What Makes a Binder Better Against TcrX? Nineteen Mutants, Asked and Answered

The target is the putative transcriptional regulatory protein TcrX from Planctomycetes bacterium Pla133, possibly one domain of it.

Target sequence: MLCSSGKEAPSASLEEIAMNAESDGGLGLIFVVDDEPMICELAVMALGRKGYQVEVASSVPEALERFKLLSSRLAAVIVDKNLPGSNGIDLIDTFRLTVPDLPALLISGELMTGDGSFTGPTAVVGKPFRLEELSATLAEVIARRGR

Starting binder, the first baseline: SYYIFYDSIKRYLEELKKKSKNEKRFKKDFEDLMDVLEDFYKRRGLTEEFEDFYRRLYKKLFN

Predicted starting complex, target first:
């Protein structure tokens, strides 16, 4: 049990491939679910500037339908906690039936009780949020995938 | 849709102002948002519209 396999990561070639893909604005695909059009627009503009691709949905039925098409390509989801007739936490749980380790950023206008037992990498951002807070928290939760 | 959401952005910034620790921090947050919107409008050939949008918001929020 004391032998480490000593398998070094390949010399930076995977990292170089990822960097080349990102030269076309490919930090990954983000799926944003919020019924407030301004929030969706801000996310598209701000995250697009950072190099993400962004898809949006404004309702739970739309989100479920679009998720079927997007799920294999998603780097993360951003979901408003309060959606008409629904709870954004439940939506994240539903997405994770298909993608168990999907990074998720929950947007909330309420004080969060915070430390719930989420089944995958999860972060919370309060409304109103600063754009840097959104992008930095998103990057942090994505980095936690697989941990 | 992108063209006319002045009231939504204004309300968002008003709420952010209420939560800001001081006016200097809020001004930074305002300018960060304006930089994102400026880039977006300029790519669509709407520079004059953005400049009017900026001027009106600035007047409302920093008057």
């Amino acid at each position: 049990m004391l032998c480490s396999s000593g398998k070094e990561a390949p010399s930076a070639s995977l990292e170089e491939i990822a960097m080349n893909a990102e030269s076309d604005g490919g930090l990954g695909l983000i799926f944003v679910v919020d019924d407030e059009p301004m929030i969706c627009e801000l996310a598209v503009m701000a995250l697009g500037r950072k190099g993400y691709q962004v898809e949006v949905a404004s309702s739970v039925p739309e989100a479920l339908e679009r998720f079927k098409l997007l799920s294999s390509r998603l780097a993360a989801v951003i979901v408003d906690k309060n959606l008409p007739g629904s709870n954004g936490i439940d939506l994240i749980d539903t997405f994770r039936l298909t993608v168990p380790d999907l990074p998720a950023l929950l947007i909330s206008g309420e004080l969060m009780t915070g430390d719930g037992s989420f089944t995958g990498p999860t972060a919370v951002v309060g409304k109103p949020f600063r754009l840097e807070e959104l992008s930095a928290t998103l990057a942090e939760v994505i980095a936690r995938r697989g941990r | 849709s992108y063209y006319i959401f002045y009231d939504s952005i204004k309300r968002y910034l008003e709420e952010l102002k209420k939560k800001s620790k001081n006016e200097k921090r809020f001004k930074k947050d305002f300018e960060d948002l304006m930089d994102v919107l400026e880039d977006f409008y300029k790519r669509r050939g709407l520079t004059e519209e953005f400049e009017d949008f900026y001027r009106r918001l600035y007047k409302k929020l920093f008057n």

Every structure and every outcome discussed here comes from a computer model, not from an experiment.

1. Suppose Y2E/S8Q/I9W were introduced into the binder. What would happen to its binding? Prediction: it would likely improve, and all three substitutions join the baseline. Position 2 lies in the binder's N-terminal loop and makes no steady contact with the target, as tyrosine or as glutamate. On helix 1, Q8 rests against the target's M38 just as S8 did, and W9 covers M38 and L42, the same pair I9 touched. The tryptophan may help by offering more hydrophobic surface to those two side chains, but the three changes came together and can't be credited separately.

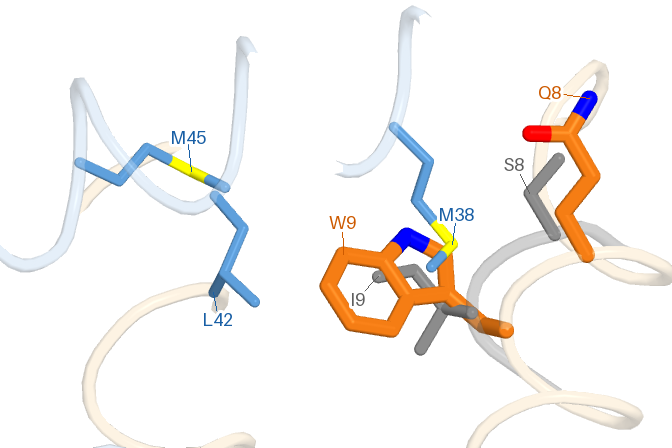
The S8Q and I9W substitutions, with old side chains in gray, new ones in orange and target residues M38, L42 and M45 in blue. In every panel, a dashed line is a polar contact in that particular model; the discussion ignores those that don't recur across predictions.

2. In the computational model, does L16V/D29L/V36E tighten or loosen the complex with the target? Prediction: it loosens the complex, by a large margin, so the baseline stays. In the baseline, L16 on helix 1 packs against the target's P128. On helix 2, D29 pairs its negative charge with the target's R130, and V36 nestles among M45, R49 and L131. The model finds no trustworthy placement for the mutant, so its new contacts can't be read. One plausible reason is that V36E puts a charge beside the hydrophobic M45 and L131, though the other two substitutions may share the blame.

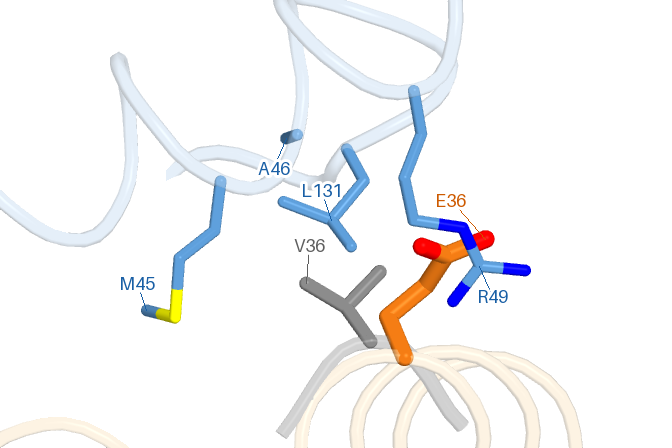
V36E, with the mutant laid onto the earlier design's pose, near target residues M45, A46, R49 and L131.

3. Could you please describe how the K19V/F40Y mutant fares against the target compared with the baseline? Prediction: it fares worse, and neither substitution is kept. K19, on helix 1, packs on the target's P128, and its side chain hydrogen-bonds to that residue's backbone. V19 only grazes P128. On helix 2, Y40 still packs on M45 as F40 did, and adds a hydrogen bond to the target's E41. Elsewhere, the bond from the binder's D35 backbone to the target's R49 disappears. Valine's side chain can't hydrogen-bond, which may explain part of the loss.

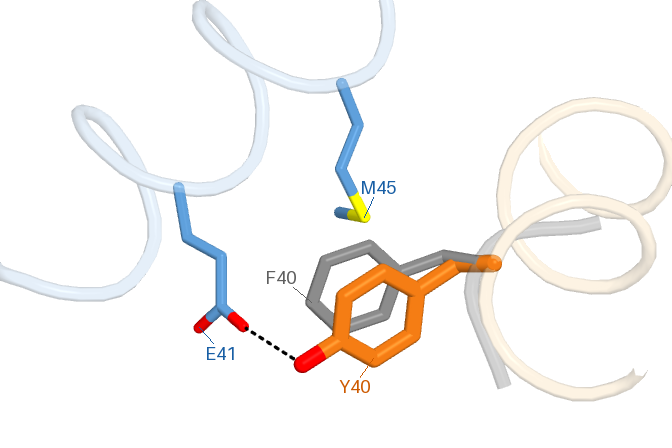
F40Y, shown with target residues E41 and M45.

4. With Y12F/L16G/L37I, is binding to the target tightened or loosened? Prediction: loosened, by the look of it, and heavily; the baseline is unchanged. Y12 sits on helix 1, where its ring packs on the target's M38, I39 and P128 while its side chain hydrogen-bonds to the backbone of F129. L16 covers P128, and L37 on helix 2 covers M45. The mutant's pose is too uncertain to show what replaces these contacts. Phenylalanine keeps the ring but lacks the hydroxyl needed for that hydrogen bond, a likely cost, while glycine at 16 has no side chain to pack. The trial can't say which matters more.

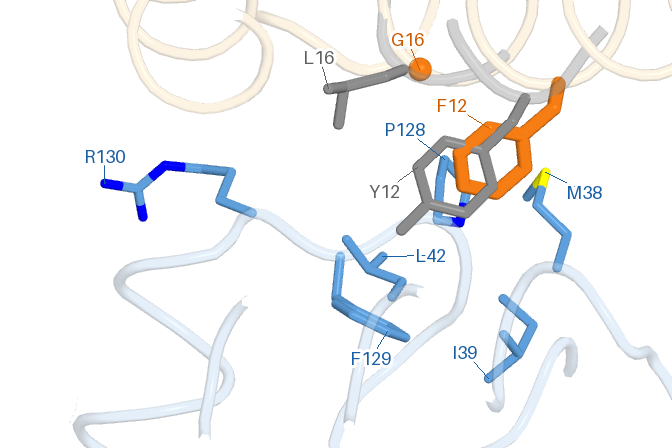
Y12F and L16G, with the mutant laid onto the earlier design's pose, near target residues M38, I39, L42, P128, F129 and R130.

5. Say we engineered Q8M/D35S/V36L into the binder. Gain, loss, or no real change in binding? Prediction: loss, and a large one, so nothing is carried forward. Yet M8 still packs on the target's M38. S35 keeps the backbone hydrogen bond to R49 and adds a second bond to it. L36 holds M45, R49 and L131 and reaches A46 as well. Farther off, the binder's D39 gains a salt bridge with R49, L16 shifts from P128 to R130, and F5 lets go of E41. Those contacts don't explain so large a drop.

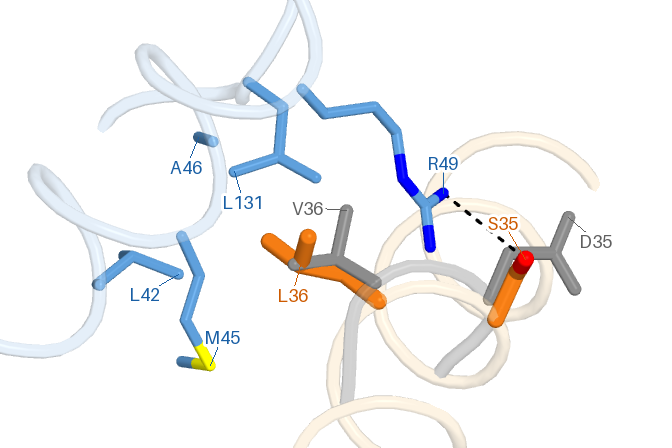
D35S and V36L, shown with target residues L42, M45, A46, R49 and L131.

6. Would the E2F/R43K mutant bind the target weaker than the baseline, or stronger? Prediction: probably neither; roughly equal, and the baseline stands. Position 2 is in the loop and position 43 is on helix 2, and neither makes steady contact with the target before or after the change. R43K also keeps the positive charge. The modelled complex gains a salt bridge between the binder's D39 and the target's R49, with no visible benefit in the ranking. Substitutions away from the interface would be expected to matter little, and that fits here.

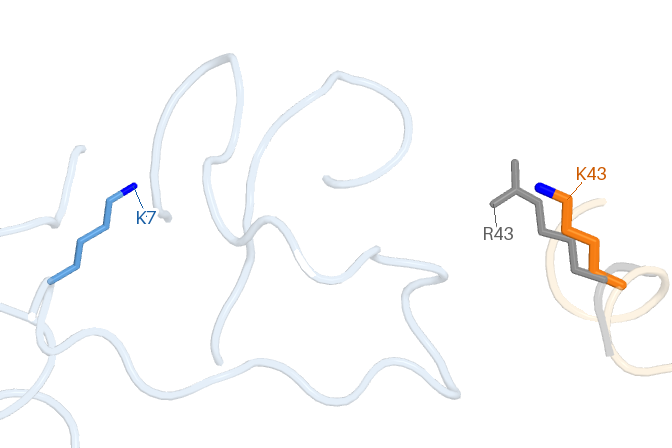
R43K, shown with target residue K7.

7. Suppose F5R/Y12L/V36L were introduced into the binder. What would happen to its binding? Prediction: it would probably weaken, and by a lot; the baseline is retained. F5, in the loop, packs on the target's P37 and E41. Y12 packs on M38, I39 and P128 and hydrogen-bonds to the backbone of F129, and V36 packs on M45, R49 and L131. No reliable pose emerges for the mutant. Leucine at 12 is hydrophobic but has neither the aromatic ring nor the hydroxyl, so that change is a reasonable suspect, though not an isolated one.

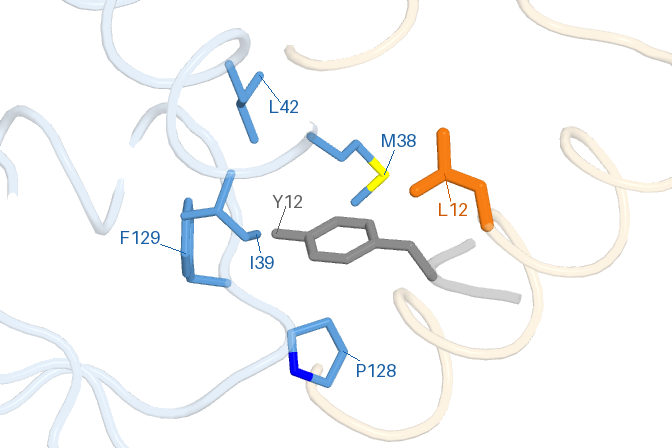
Y12L, with the mutant laid onto the earlier design's pose, near target residues M38, I39, L42, P128 and F129.

8. In the computational model, does D39Y tighten or loosen the complex with the target? Prediction: neither; the modelled complex ranks about the same, and the baseline keeps its aspartate. This substitution stands alone, so the result belongs to it. D39, on helix 2, only brushes the target's R49 in this baseline, and Y39 does likewise. Nearby, the binder's R44 forms a salt bridge with the target's E41. With so slight a contact to begin with, there may be little to lose.

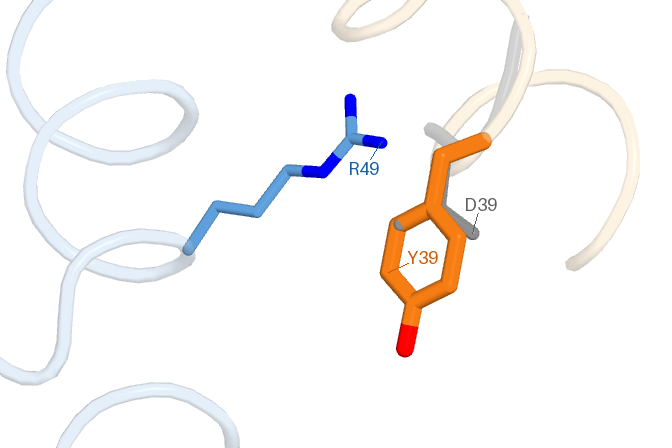
D39Y, with the old binder laid onto the new pose, near target residue R49.

9. Could you please describe how the E15R/D29E mutant fares against the target compared with the baseline? Prediction: it fares far worse, and the baseline holds. The local picture looks harmless. R15, on helix 1, still packs on the target's P128 and adds a side-chain hydrogen bond to the backbone of K127. E29, on helix 2, keeps both the packing and the salt bridge that D29 had with R130. Elsewhere, F5 loses P37 and E41, and L33 loses L131. Those losses may contribute, but the contacts don't fully account for the size of the drop.

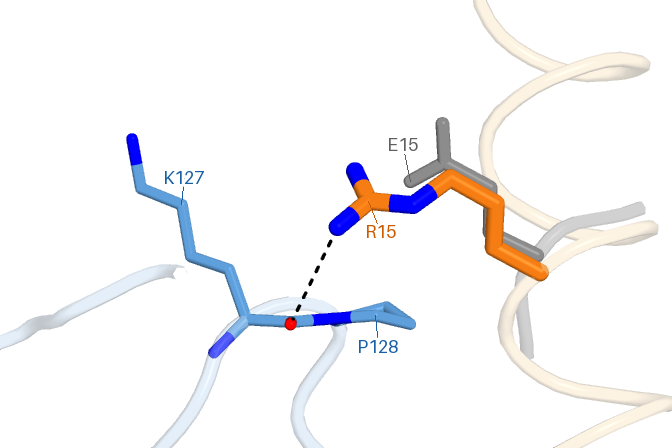
E15R, shown with target residues K127 and P128.

10. With R25L/V36A, is binding to the target tightened or loosened? Prediction: loosened, by the look of it, so both substitutions are dropped. R25, on helix 2, holds its positive charge close to the target's R130, which is also positive. L25 removes that clash of charges but barely meets R130. A36 keeps M45 and R49 but loses L131. The binder's Y12 gains L42, while the D35 backbone bond to R49 is lost. Alanine is smaller than valine and offers less hydrophobic surface, a possible reason for the decline.

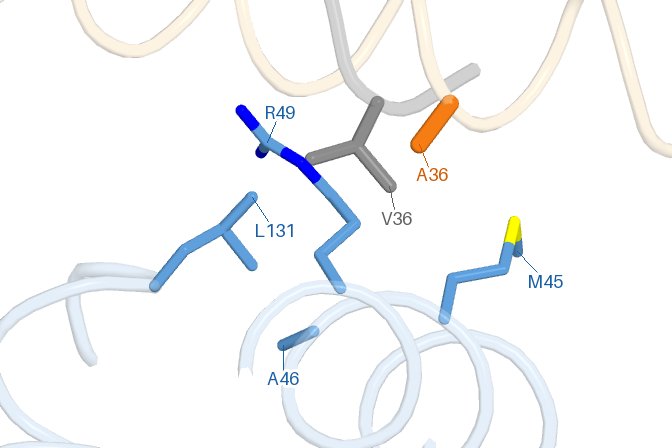
V36A, shown with target residues M45, A46, R49 and L131.

11. Say we engineered F5H/L16W/D35V into the binder. Gain, loss, or no real change in binding? Prediction: loss, and a large one; the baseline remains. H5 keeps the target's P37 but gives up E41. W16 touches more than L16 did, reaching F129 and R130 as well as P128. V35 loses the backbone hydrogen bond to R49. Around them, K19 gains a side-chain bond to the backbone of K127, and E15 no longer packs on P128. Tryptophan's bulk may disturb its neighbours on helix 1, but the trial doesn't isolate it.

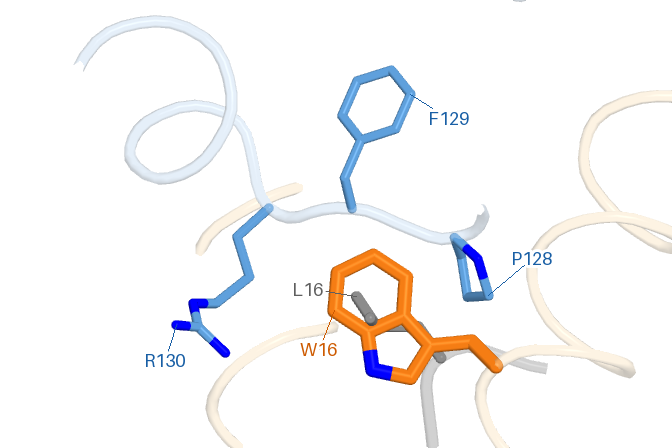
L16W, shown with target residues P128, F129 and R130.

12. Would the R25Q/D32Q/L37S mutant bind the target weaker than the baseline, or stronger? Prediction: probably neither; roughly equal, and the baseline stays put. All three positions are on helix 2. Q25 takes a positive charge away from the target's R130 and touches it only lightly. Q32 skims L131, as D32 did, and now E132 too. S37 loses the packing on M45 that L37 supplied. The binder's D35 gains a salt bridge with R49, while W9 loses L42 and V36 loses L131. Relief of like charges may be offsetting lost hydrophobic packing.

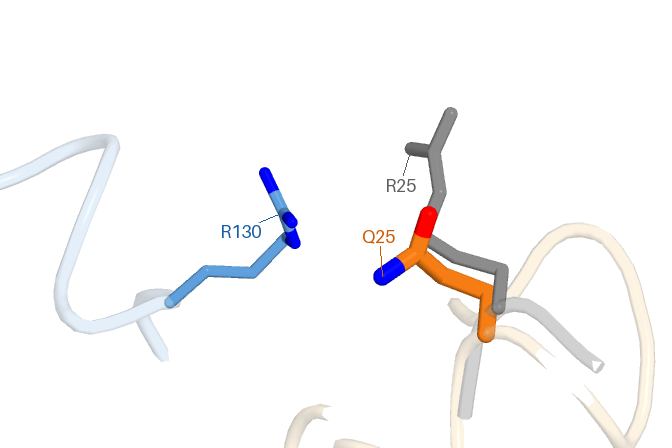
R25Q within the triple mutant, shown with target residue R130.

13. Suppose R25Q were introduced into the binder. What would happen to its binding? Prediction: it would likely improve, and Q25 enters the baseline. Here the substitution is alone, so the gain is its own. The direct contact is still modest, with Q25 barely touching the target's R130. What goes is the arginine's positive charge beside another positive charge, and easing that repulsion is the likely reason. The binder's D39 also forms a salt bridge with the target's R49 in this model.

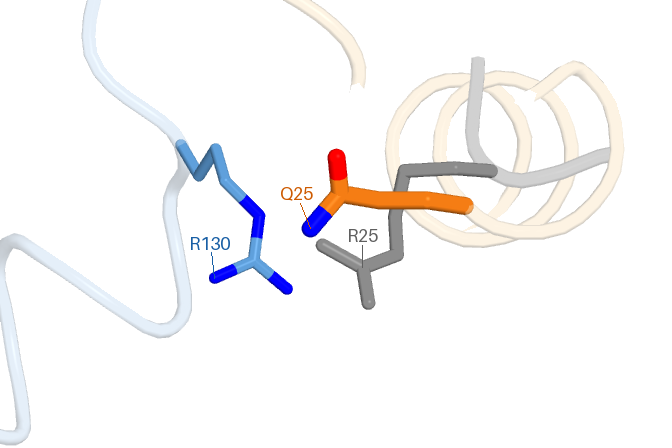
R25Q as a single substitution, shown with target residue R130.

14. In the computational model, does Y12Q/L16M tighten or loosen the complex with the target? Prediction: it loosens the complex, severely, and the baseline is kept. Y12 packs on the target's M38 and P128 and hydrogen-bonds through its side chain to the backbone of F129, while L16 packs on P128. The mutant yields no dependable pose. Glutamine can hydrogen-bond but has no aromatic ring to lay against M38 and P128, which may be the greater fault. Methionine at 16 stays hydrophobic, yet its share can't be separated.

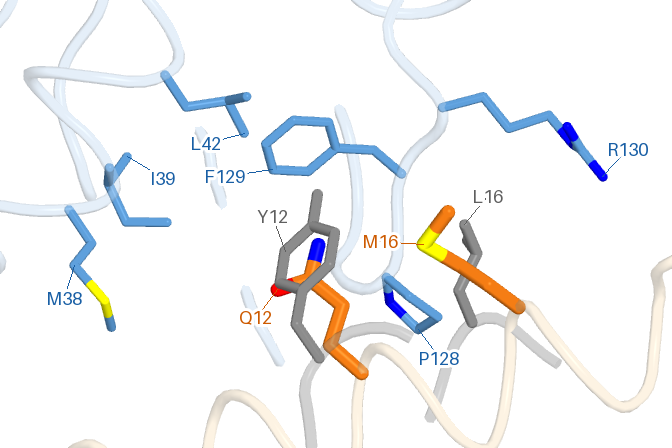
Y12Q and L16M, shown with target residues M38, I39, L42, P128, F129 and R130.

15. Could you please describe how the Q8N/D32A/D39N mutant fares against the target compared with the baseline? Prediction: it fares worse, and none of it is retained. N8 grazes the target's M38 much as Q8 does in this baseline, and A32 grazes L131 much as D32 does. The clearest local change is at 39, where aspartate's salt bridge with R49 gives way to a faint touch. Asparagine is neutral and can't form that bridge. Still, the binder's D35 picks up a salt bridge with R49 and L33 gains L42, while F5 loses E41, so the explanation is incomplete.

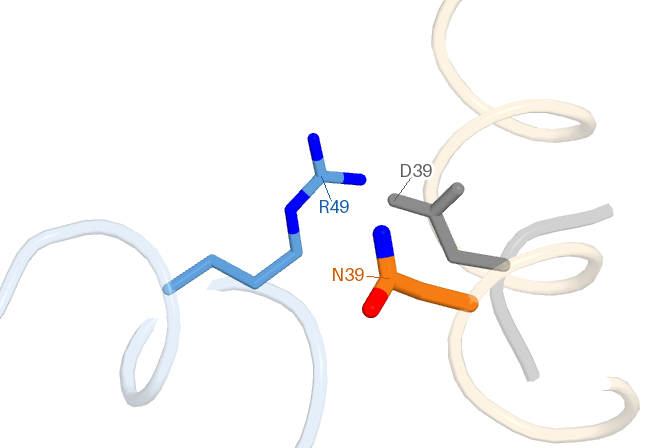
D39N, shown with target residue R49.

16. With F5D/L33I, is binding to the target tightened or loosened? Prediction: tightened, by the look of it, and both substitutions enter the baseline. F5, in the loop, packs on the target's P37, M38 and E41; D5 makes no steady contact at all. On helix 2, I33 packs on L131 just as L33 did. Meanwhile the binder's Y12 gains I39 and L42. That broader hydrophobic packing may repay what the loop gives up, but neither substitution can claim the gain alone.

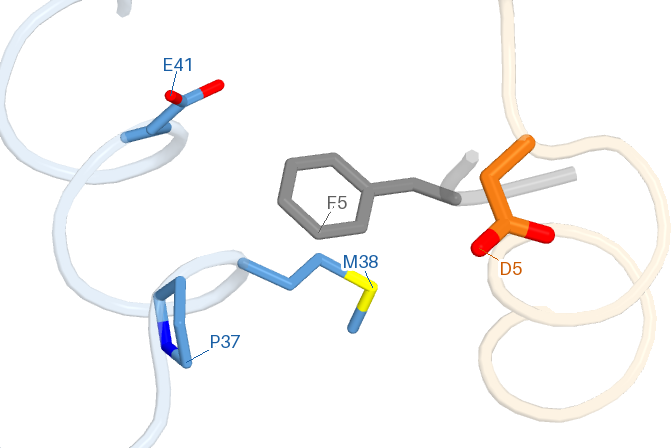
F5D, shown with target residues P37, M38 and E41.

17. Say we engineered D35S/R44H into the binder. Gain, loss, or no real change in binding? Prediction: no real change, and the baseline is left as it is. S35, on helix 2, keeps the backbone hydrogen bond to the target's R49 and adds another bond to the same residue. Position 44, farther along the helix, has no steady contact as arginine or histidine. The backbone bond doesn't depend on aspartate's side chain, which may be why serine is tolerated here.

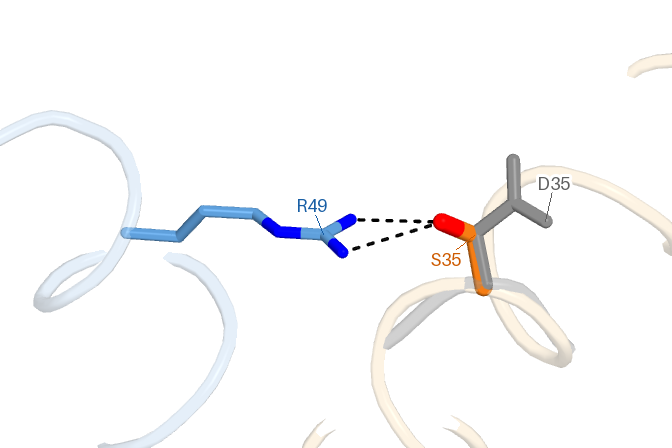
D35S, with the old binder laid onto the new pose, near target residue R49.

18. Would the Q25L/D35R/F40Y mutant bind the target weaker than the baseline, or stronger? Prediction: weaker, most likely, so the baseline survives. L25 loses the packing on the target's R130 that Q25 has. R35 barely touches R49, and the backbone hydrogen bond there is gone. Y40 still packs on M45, and V36 loses A46. Arginine at 35 sets a positive charge near the positive R49, a plausible source of trouble, though three substitutions share the result.

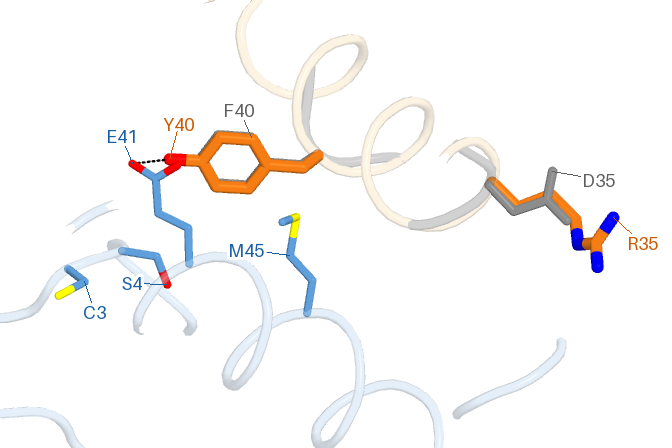
D35R and F40Y, with the old binder laid onto the new pose, near target residues C3, S4, E41 and M45.

19. Suppose Q8F/W9F were introduced into the binder. What would happen to its binding? Prediction: probably little change at all, and the baseline is not replaced. F8 packs on the target's M38 and adds I39. F9 holds L42 but loses M38, which W9 had covered. The binder's D5 gains M38 as Y12 lets it go. Hydrophobic contact seems to be redistributed along helix 1 rather than increased, which would fit a level result.

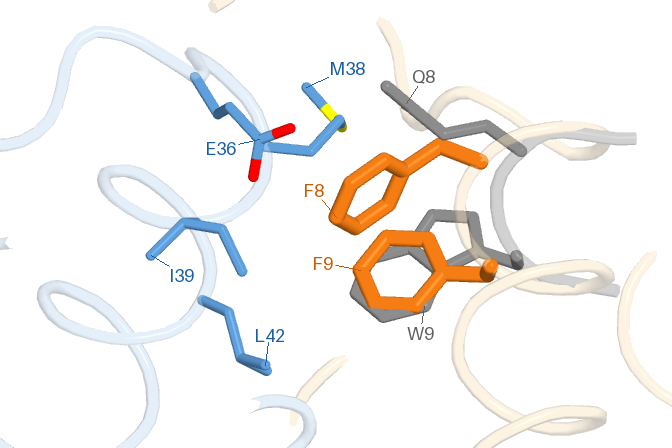
Q8F and W9F, shown with target residues E36, M38, I39 and L42.

The best design overall is therefore the F5D/L33I mutant, which also carries Y2E, S8Q, I9W and R25Q. It is predicted to be far better than the starting binder, with a confidently modelled interface.

Best design: SEYIDYDQWKRYLEELKKKSKNEKQFKKDFEDIMDVLEDFYKRRGLTEEFEDFYRRLYKKLFN

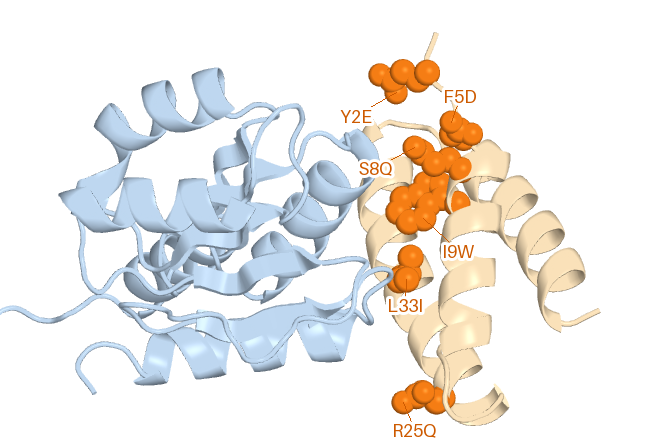
The whole final complex, with the target in pale blue, the binder in pale orange, and the side chains that differ from the start as orange spheres.

So what does this target want from a binder? The predictions favor two helices with hydrophobic side chains where they meet the target's M38, L42, M45, P128 and L131. On helix 1, a large aromatic at 9 suits M38 and L42. Y12 looks most valuable, joining ring packing to a hydrogen bond with the backbone of F129; every mutant lacking it fares far worse, though always alongside other changes. The same caution applies to L16, where valine, glycine, tryptophan and methionine all appear in badly weakened mutants. K19 is worth keeping for its bond to the backbone of P128.

On helix 2, V36 deserves respect: glutamate, leucine and alanine there all accompany losses. Leucine or isoleucine at 33 serves L131, and F40 serves M45. Charge matters around the target's arginines. D29 pairs with R130, and position 25 is better neutral and polar than positive, the clearest lesson because R25Q was tested alone. Near R49, D35 or serine seems acceptable, while arginine is best avoided. D39 can bridge to R49, but its worth is less certain, since D39Y alone changed little. The loop phenylalanine at 5 appears dispensable, at least when L33I comes with it.